The target was DNA-binding protein HU from Alphaproteobacteria.

Target sequence: MNKQELIATVADTSGLVKADAVKAVEAVFDAIEASLKKGDEVRLVGFGTFSISKRKASTGRNPRTGEPMTIKASTQPKFKAGKGLKDAVN

Starting minibinder sequence: SLAEKRRKARPLMIFLLAIAIQFAKNDPSVSPRTVRGLERQLRNAENGRPDYDEIVRELRRAARAATGALRKGIEGILLIARAIARNMRRLS

Predicted structure:
Amino acid sequence: MNKQELIATVADTSGLVKADAVKAVEAVFDAIEASLKKGDEVRLVGFGTFSISKRKASTGRNPRTGEPMTIKASTQPKFKAGKGLKDAVN
Amino acid sequence: SLAEKRRKARPLMIFLLAIAIQFAKNDPSVSPRTVRGLERQLRNAENGRPDYDEIVRELRRAARAATGALRKGIEGILLIARAIARNMRRLS
Repeated sequence: MNKQELIATVADTSGLVKADAVKAVEAVFDAIEASLKKGDEVRLVGFGTFSISKRKASTGRNPRTGEPMTIKASTQPKFKAGKGLKDAVN
Repeated sequence: SLAEKRRKARPLMIFLLAIAIQFAKNDPSVSPRTVRGLERQLRNAENGRPDYDEIVRELRRAARAATGALRKGIEGILLIARAIARNMRRLS
């Protein structure tokens, strides 16, 4: 199932016209993104948790010269499935 | 069919309420009391007794308190909930 099929399912179940279902679904995804940008989790009980993982800047070695160099910090989005979702797929 | 839409509406609303609660919790402008109102509605729906009109009222309260992208997210959920509530009134 892709995003367009999700939107169609929401429209069919709710009775919304497709254009309004698009707006609603996209606003939800944008709110999840905004939460993650702030460092907040989005914990959906019975489903799973969206979060971010930050890798700290650190010092390594240039493999070519052996001299110290900085390894840049990075931020990665993560999803961890909850028990309810894990049970549902089994 | 309308009967099939009614049957599917409860699990959809449960999922949407869980999302709206998290958006509300992540917005400092939304009071803990407002969050607890949404949580009560989630419990009611999980127990098989959703009050779709009350869900709409609680979502509207949360949306009015929220800001930015979180407000828009709650407003999106409210739009879906209002459509569901209309369908439930037509079936009764």

All structures and outcomes were computed rather than measured, with each effect judged by comparing predicted interfaces.

## Candidate 1

Q22F+L79F+I80P was, in summary, a large predicted setback. In the starting binder, Gln22 had hydrogen-bonded to the backbone of target Arg43, while Leu79 and Ile80 shared target Leu16. The variant could not be placed reliably. Proline may have disrupted helix 4, although phenylalanine also removed the hydrogen-bonding amide at position 22. Only improvements were carried forward, so the starting design remained the baseline.

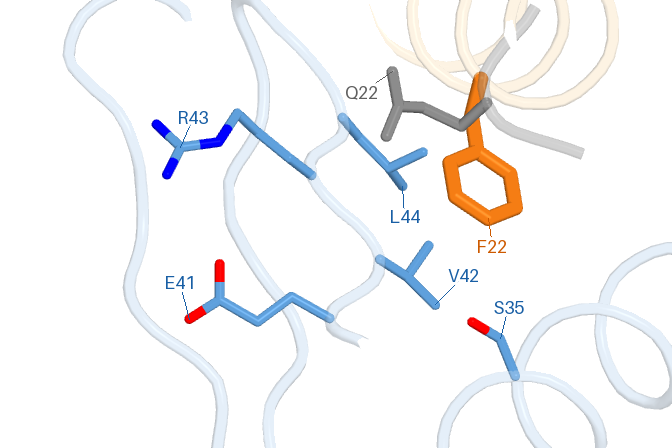
Q22F near target Val42, Arg43 and Leu44, with the old side chain gray, the new one orange and target residues blue. In every panel, a dashed line is a polar contact in that particular model; the text counts only contacts that most of the models share.

## Candidate 2

Predicted affinity for the K8L+I84H variant went down. Binder Lys8 had grazed target Thr13, whereas Leu8 had no lasting contact; His84 lay against target Ser14, as isoleucine had. Elsewhere, binder Leu12, Ile19 and Ile80 lost target Thr13, Val28 and Leu16, respectively, suggesting a poorer fit of both contacting helices.

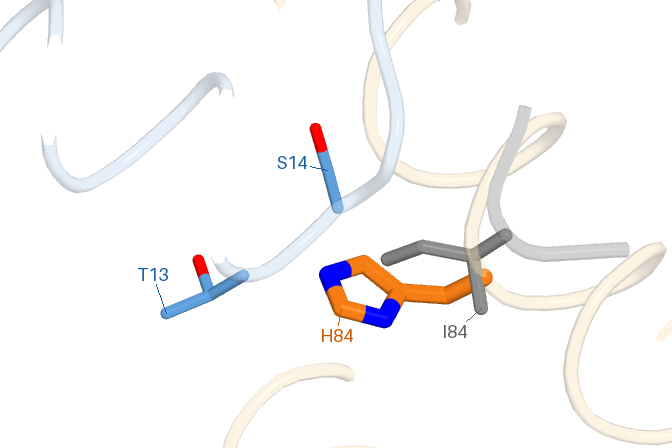
I84H beside target Thr13 and Ser14.

## Candidate 3

With K5Q+K8Q+F23N+L70M engineered in, the binder was predicted to be a far looser partner. No dependable binding geometry emerged. Binder Phe23 had covered target Val28, Ala31 and Ile32, a nonpolar patch ill suited to a small, polar asparagine. That mismatch was a plausible cause, but was not separated from the other mutations.

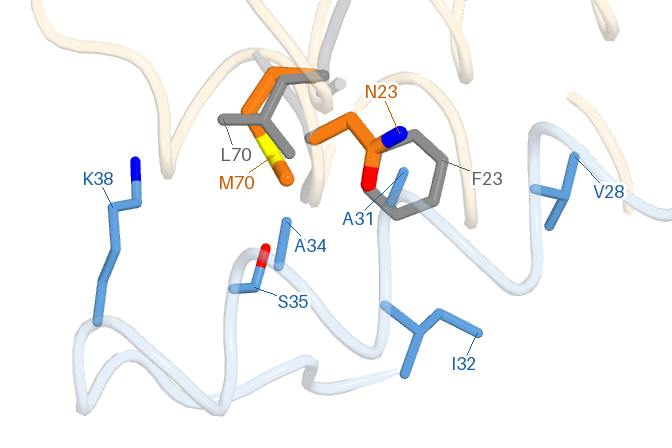
F23N and L70M, laid onto the baseline pose, near target Val28, Ala31, Ile32 and Ser35.

## Candidate 4

The effect of F15I+I77D+N87H was to lower modelled affinity. Binder residue 15 kept target Phe47 but lost Leu44, and His87 lacked the hydrogen bond from Asn87 to the target's Ser14 backbone. Binder Asp77 only brushed target Val28, where isoleucine had rested; a carboxylate probably suited this hydrophobic surface poorly.

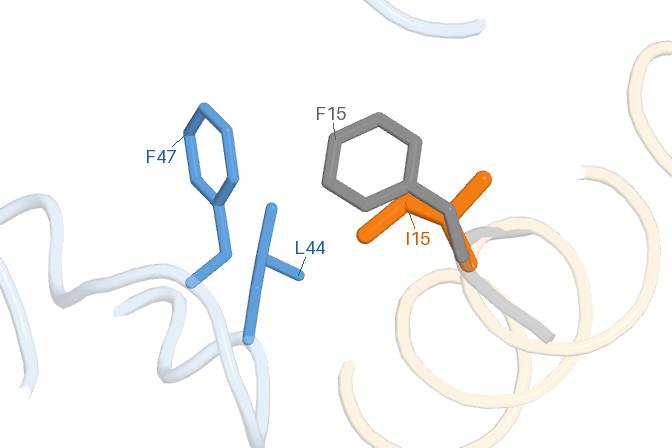
F15I beside target Leu44 and Phe47.

## Candidate 5

Computed affinity after A18L+A24S stood above that of the baseline. On binder helix 1, Ala18 had scarcely reached target Leu44, whereas the longer Leu18 settled against target Val45. Binder residue 24 had no persistent target contact in either form. Added hydrophobic packing was thus the likelier explanation, though neither mutation was tested alone. Both entered the baseline.

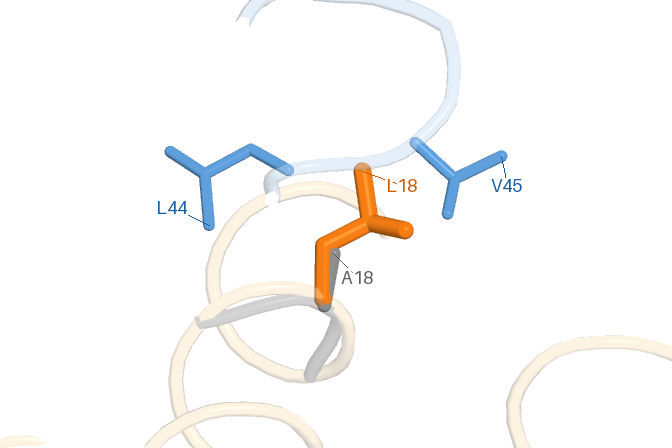
A18L beside target Leu44 and Val45.

## Candidate 6

The Q22M+N26R variant's affinity was estimated to be far lower than that of the baseline. Binder Gln22 had hydrogen-bonded to the target's Arg43 backbone, and Asn26 to target Ser35 and the Glu41 backbone. The new complex was too uncertain to interpret, but methionine and the long, charged arginine presumably could not replace these amides.

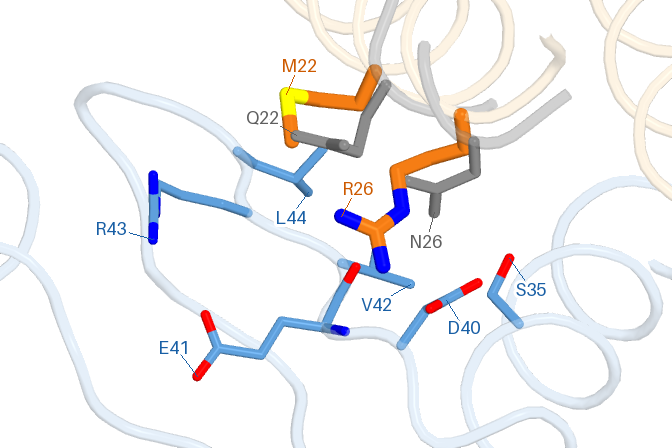
N26R and Q22M near target Ser35, Asp40, Glu41 and Arg43.

## Candidate 7

L12S+A69H+G73Q+L79V amounted to a major predicted setback. Binder Ala69 and Gly73 had skimmed the target helix around Ala31, so larger residues may have crowded it. The shorter Ser12 and Val79 may also have given up packing against target Thr13 and Leu16, respectively. No trustworthy pose was available to distinguish these possibilities.

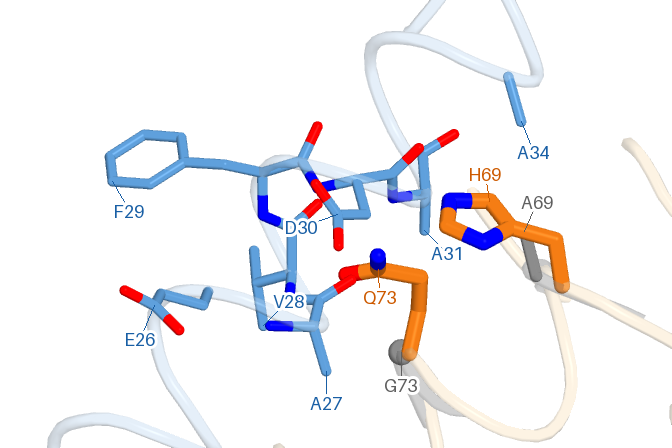
G73Q and A69H, laid onto the baseline pose, near target Ala27, Val28, Asp30, Ala31 and Ala34.

## Candidate 8

Predicted affinity for the A69I+G73I variant fell sharply. Its position on the target was unresolved. The original binder residues had lightly contacted the target helix between Ala27 and Ala34. Because polar and hydrophobic replacements both accompanied losses, limited space at one or both positions seemed a better explanation than polarity.

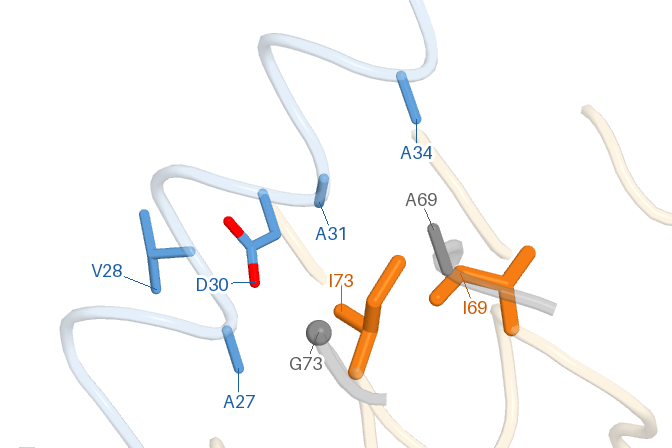
G73I and A69I facing target Ala27, Val28, Asp30, Ala31 and Ala34.

## Candidate 9

Once L12I+F23Y was introduced, the target was expected to find the binder a much looser partner. No reliable complex was obtained. Tyrosine may have pushed a hydroxyl into the nonpolar site formed by target Val28, Ala31 and Ile32. Alternatively, the β-branched binder Ile12 may have fitted target Thr13 less well than leucine.

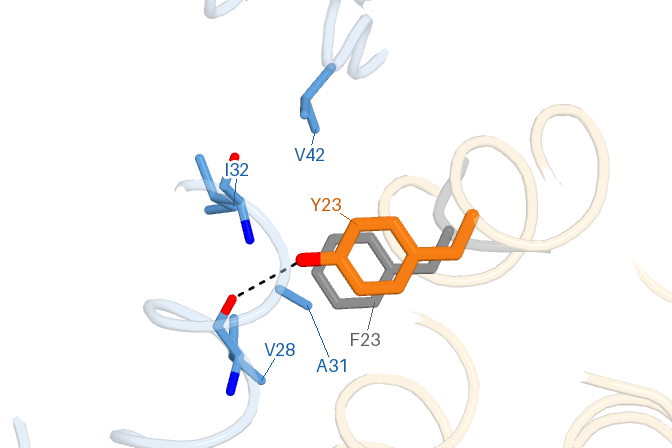
F23Y among target Val28, Ala31, Ile32 and Val42.

## Candidate 10

What L12M+G76R did was to lower computed affinity greatly. Binder Leu12 had rested on target Thr13, and Gly76 had just touched target Ala24. Arginine plausibly needed more room than the facing helices allowed, although the variant's uncertain placement left the cause open.

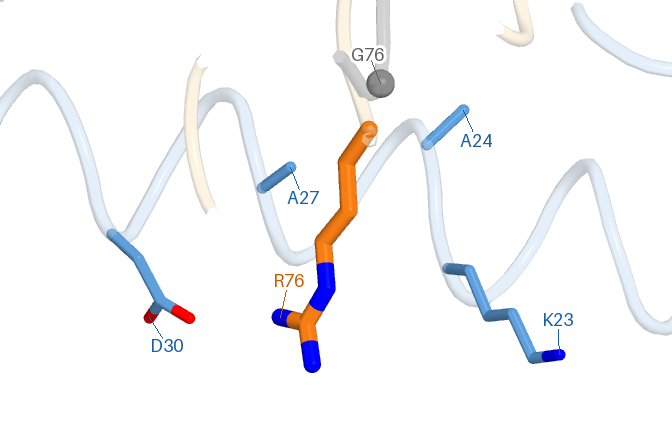
G76R near target Lys23, Ala24, Ala27 and Asp30.

## Candidate 11

Modelled affinity after Q22D+I77F stood far below that of the baseline. The binding mode was poorly defined. Binder Asp22 may have been too short to reproduce glutamine's hydrogen bond to the target's Arg43 backbone, and Phe77 too bulky for isoleucine's place against target Val28.

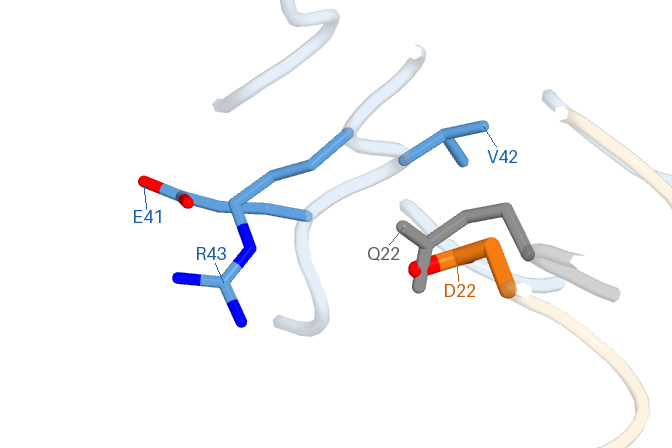
Q22D beside target Glu41, Val42 and Arg43.

## Candidate 12

The K8Y+L18Y+L70I variant's affinity was estimated to be much lower than the baseline's. Local contacts did not explain this: binder Tyr8 gained packing against target Thr13, Tyr18 retained target Val45, and residue 70 stayed marginal. However, binder Ile19 lost target Val28, and Leu79 lost target Leu16 and Asp20. The larger rings may have shifted the binder at the expense of these contacts.

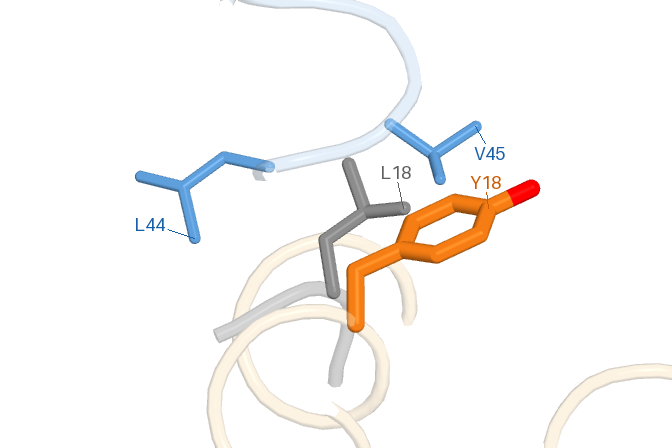
L18Y beside target Leu44 and Val45.

## Candidate 13

Q22R+G76A was, overall, a severe predicted setback. No convincing arrangement of the two proteins was found. Arginine may have disturbed the fit of binder Gln22 along target Val42 and Arg43, or even a methyl group at binder position 76 may have crowded target Ala24.

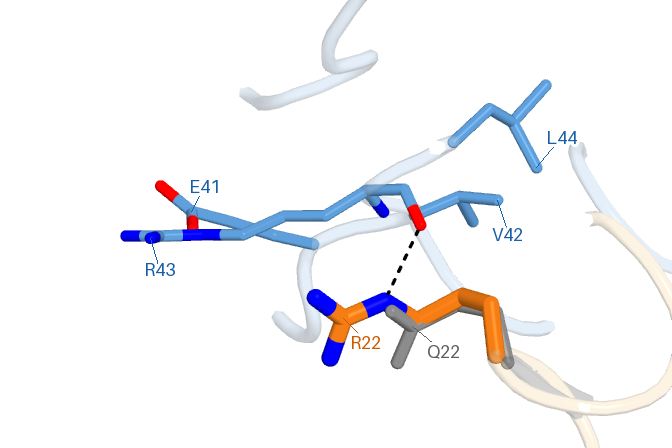
Q22R beside target Glu41, Val42, Arg43 and Leu44.

## Candidate 14

Predicted affinity for the F15M+F23L+I55T+N87K variant went up. Binder Lys87 hydrogen-bonded to the backbone of target Asp12 and Thr13, replacing asparagine's bond to Ser14; its amine plausibly suited the carbonyls near the end of that helix. Binder Asn26 gained a backbone hydrogen bond to target Lys38, and Leu70 gained packing against target Ala31.

These gains apparently outweighed several losses. Binder Met15 kept only target Phe47, Leu23 kept only target Ala31, and Ile80 lost target Leu16. Binder residue 55 remained without stable target contact. No single mutation could be credited, and all four entered the baseline.

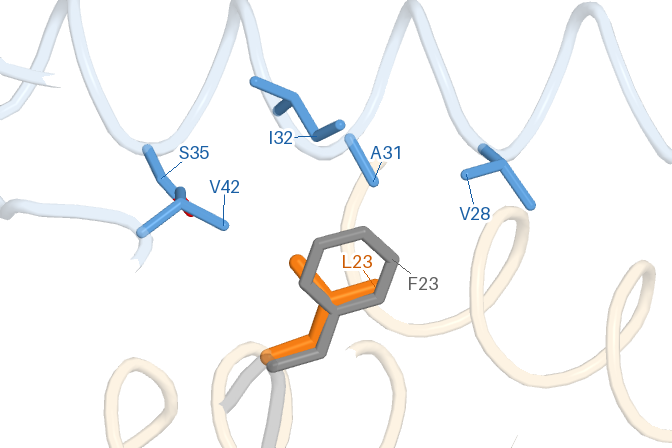
F23L among target Val28, Ala31, Ile32, Ser35 and Val42.

## Candidate 15

With K8N+N26K+A83H built in, the binder was modelled as a far looser partner. It could not be positioned with confidence. Lysine probably disrupted the hydrogen bonds of binder Asn26 to target Ser35 and the Glu41 backbone. Histidine may also have overfilled the space where binder Ala83 met target Ser14 and Leu16.

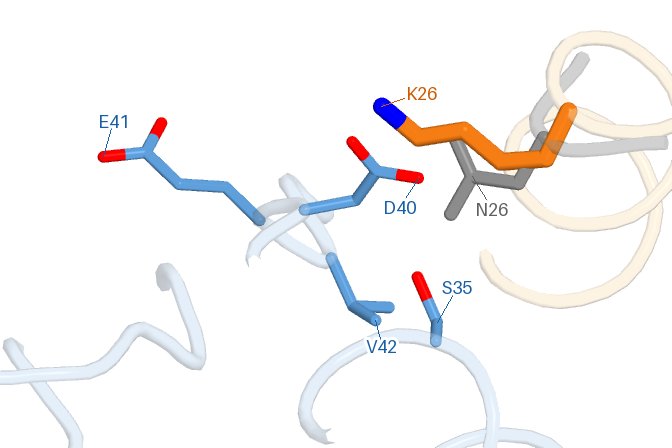
N26K near target Ser35, Asp40, Glu41 and Val42.

## Candidate 16

The effect of P11K+L18A+L23F was to raise predicted affinity. The restored binder Phe23 again spanned target Val28, Ala31 and Ile32, whereas Ala18 only grazed target Leu44 and Val45. Binder Asn26 lost its bonds to target Ser35 and Lys38, and Leu70 lost its packing against target Ala31. Broader aromatic packing may have compensated. Binder Lys11 had no consistent target contact, but replacing proline may have steadied helix 1. All three mutations were kept.

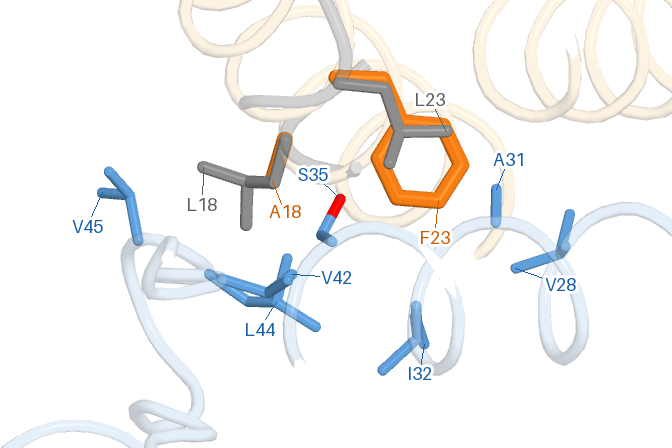
L23F and L18A near target Val28, Ala31, Ile32, Leu44 and Val45.

## Final design and target preferences

Candidate 16 was the best design, with a confidently modelled interface and predicted binding far better than at the start. It carried P11K+F15M+A24S+I55T+N87K, positions 18 and 23 having reverted.

Final sequence: SLAEKRRKARKLMIMLLAIAIQFSKNDPSVSPRTVRGLERQLRNAENGRPDYDETVRELRRAARAATGALRKGIEGILLIARAIARKMRRLS

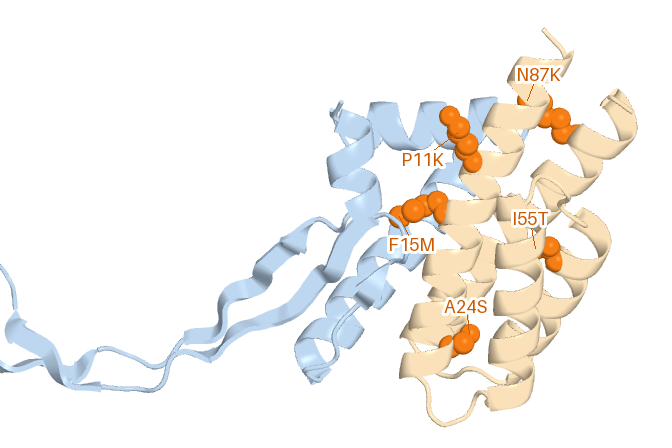
The final complex, with the target pale blue, the binder pale orange and side chains that differ from the start as orange spheres.

The predictions favored a largely hydrophobic face on two binder helices. On helix 1, Leu12 met target Thr13, Met15 met Phe47, Ile19 bridged Val28 and Leu44, and Phe23 covered Val28, Ala31 and Ile32. Leucine was tolerated at position 23, and either alanine or leucine at 18. On helix 4, the aliphatic Ile77, Leu79, Ile80 and Ile84, with the small Ala83, covered target Val10, Ser14, Leu16, Asp20, Ala24 and Val28.

Around this face, the predictions favored polar side chains that reached the target backbone: binder Gln22 to Arg43, Asn26 to Glu41, and Lys87 to Asp12 and Thr13. Binder Lys25 lay near target Arg43, a possible repulsion that went untested.

The predictions disfavored candidates that replaced binder Leu12, Gln22 or Asn26, enlarged Ala69, Gly73, Gly76 or Ala83, put polar groups at 23 or 77, or introduced proline at 80. Because every candidate combined mutations, these position-specific preferences remained inferences.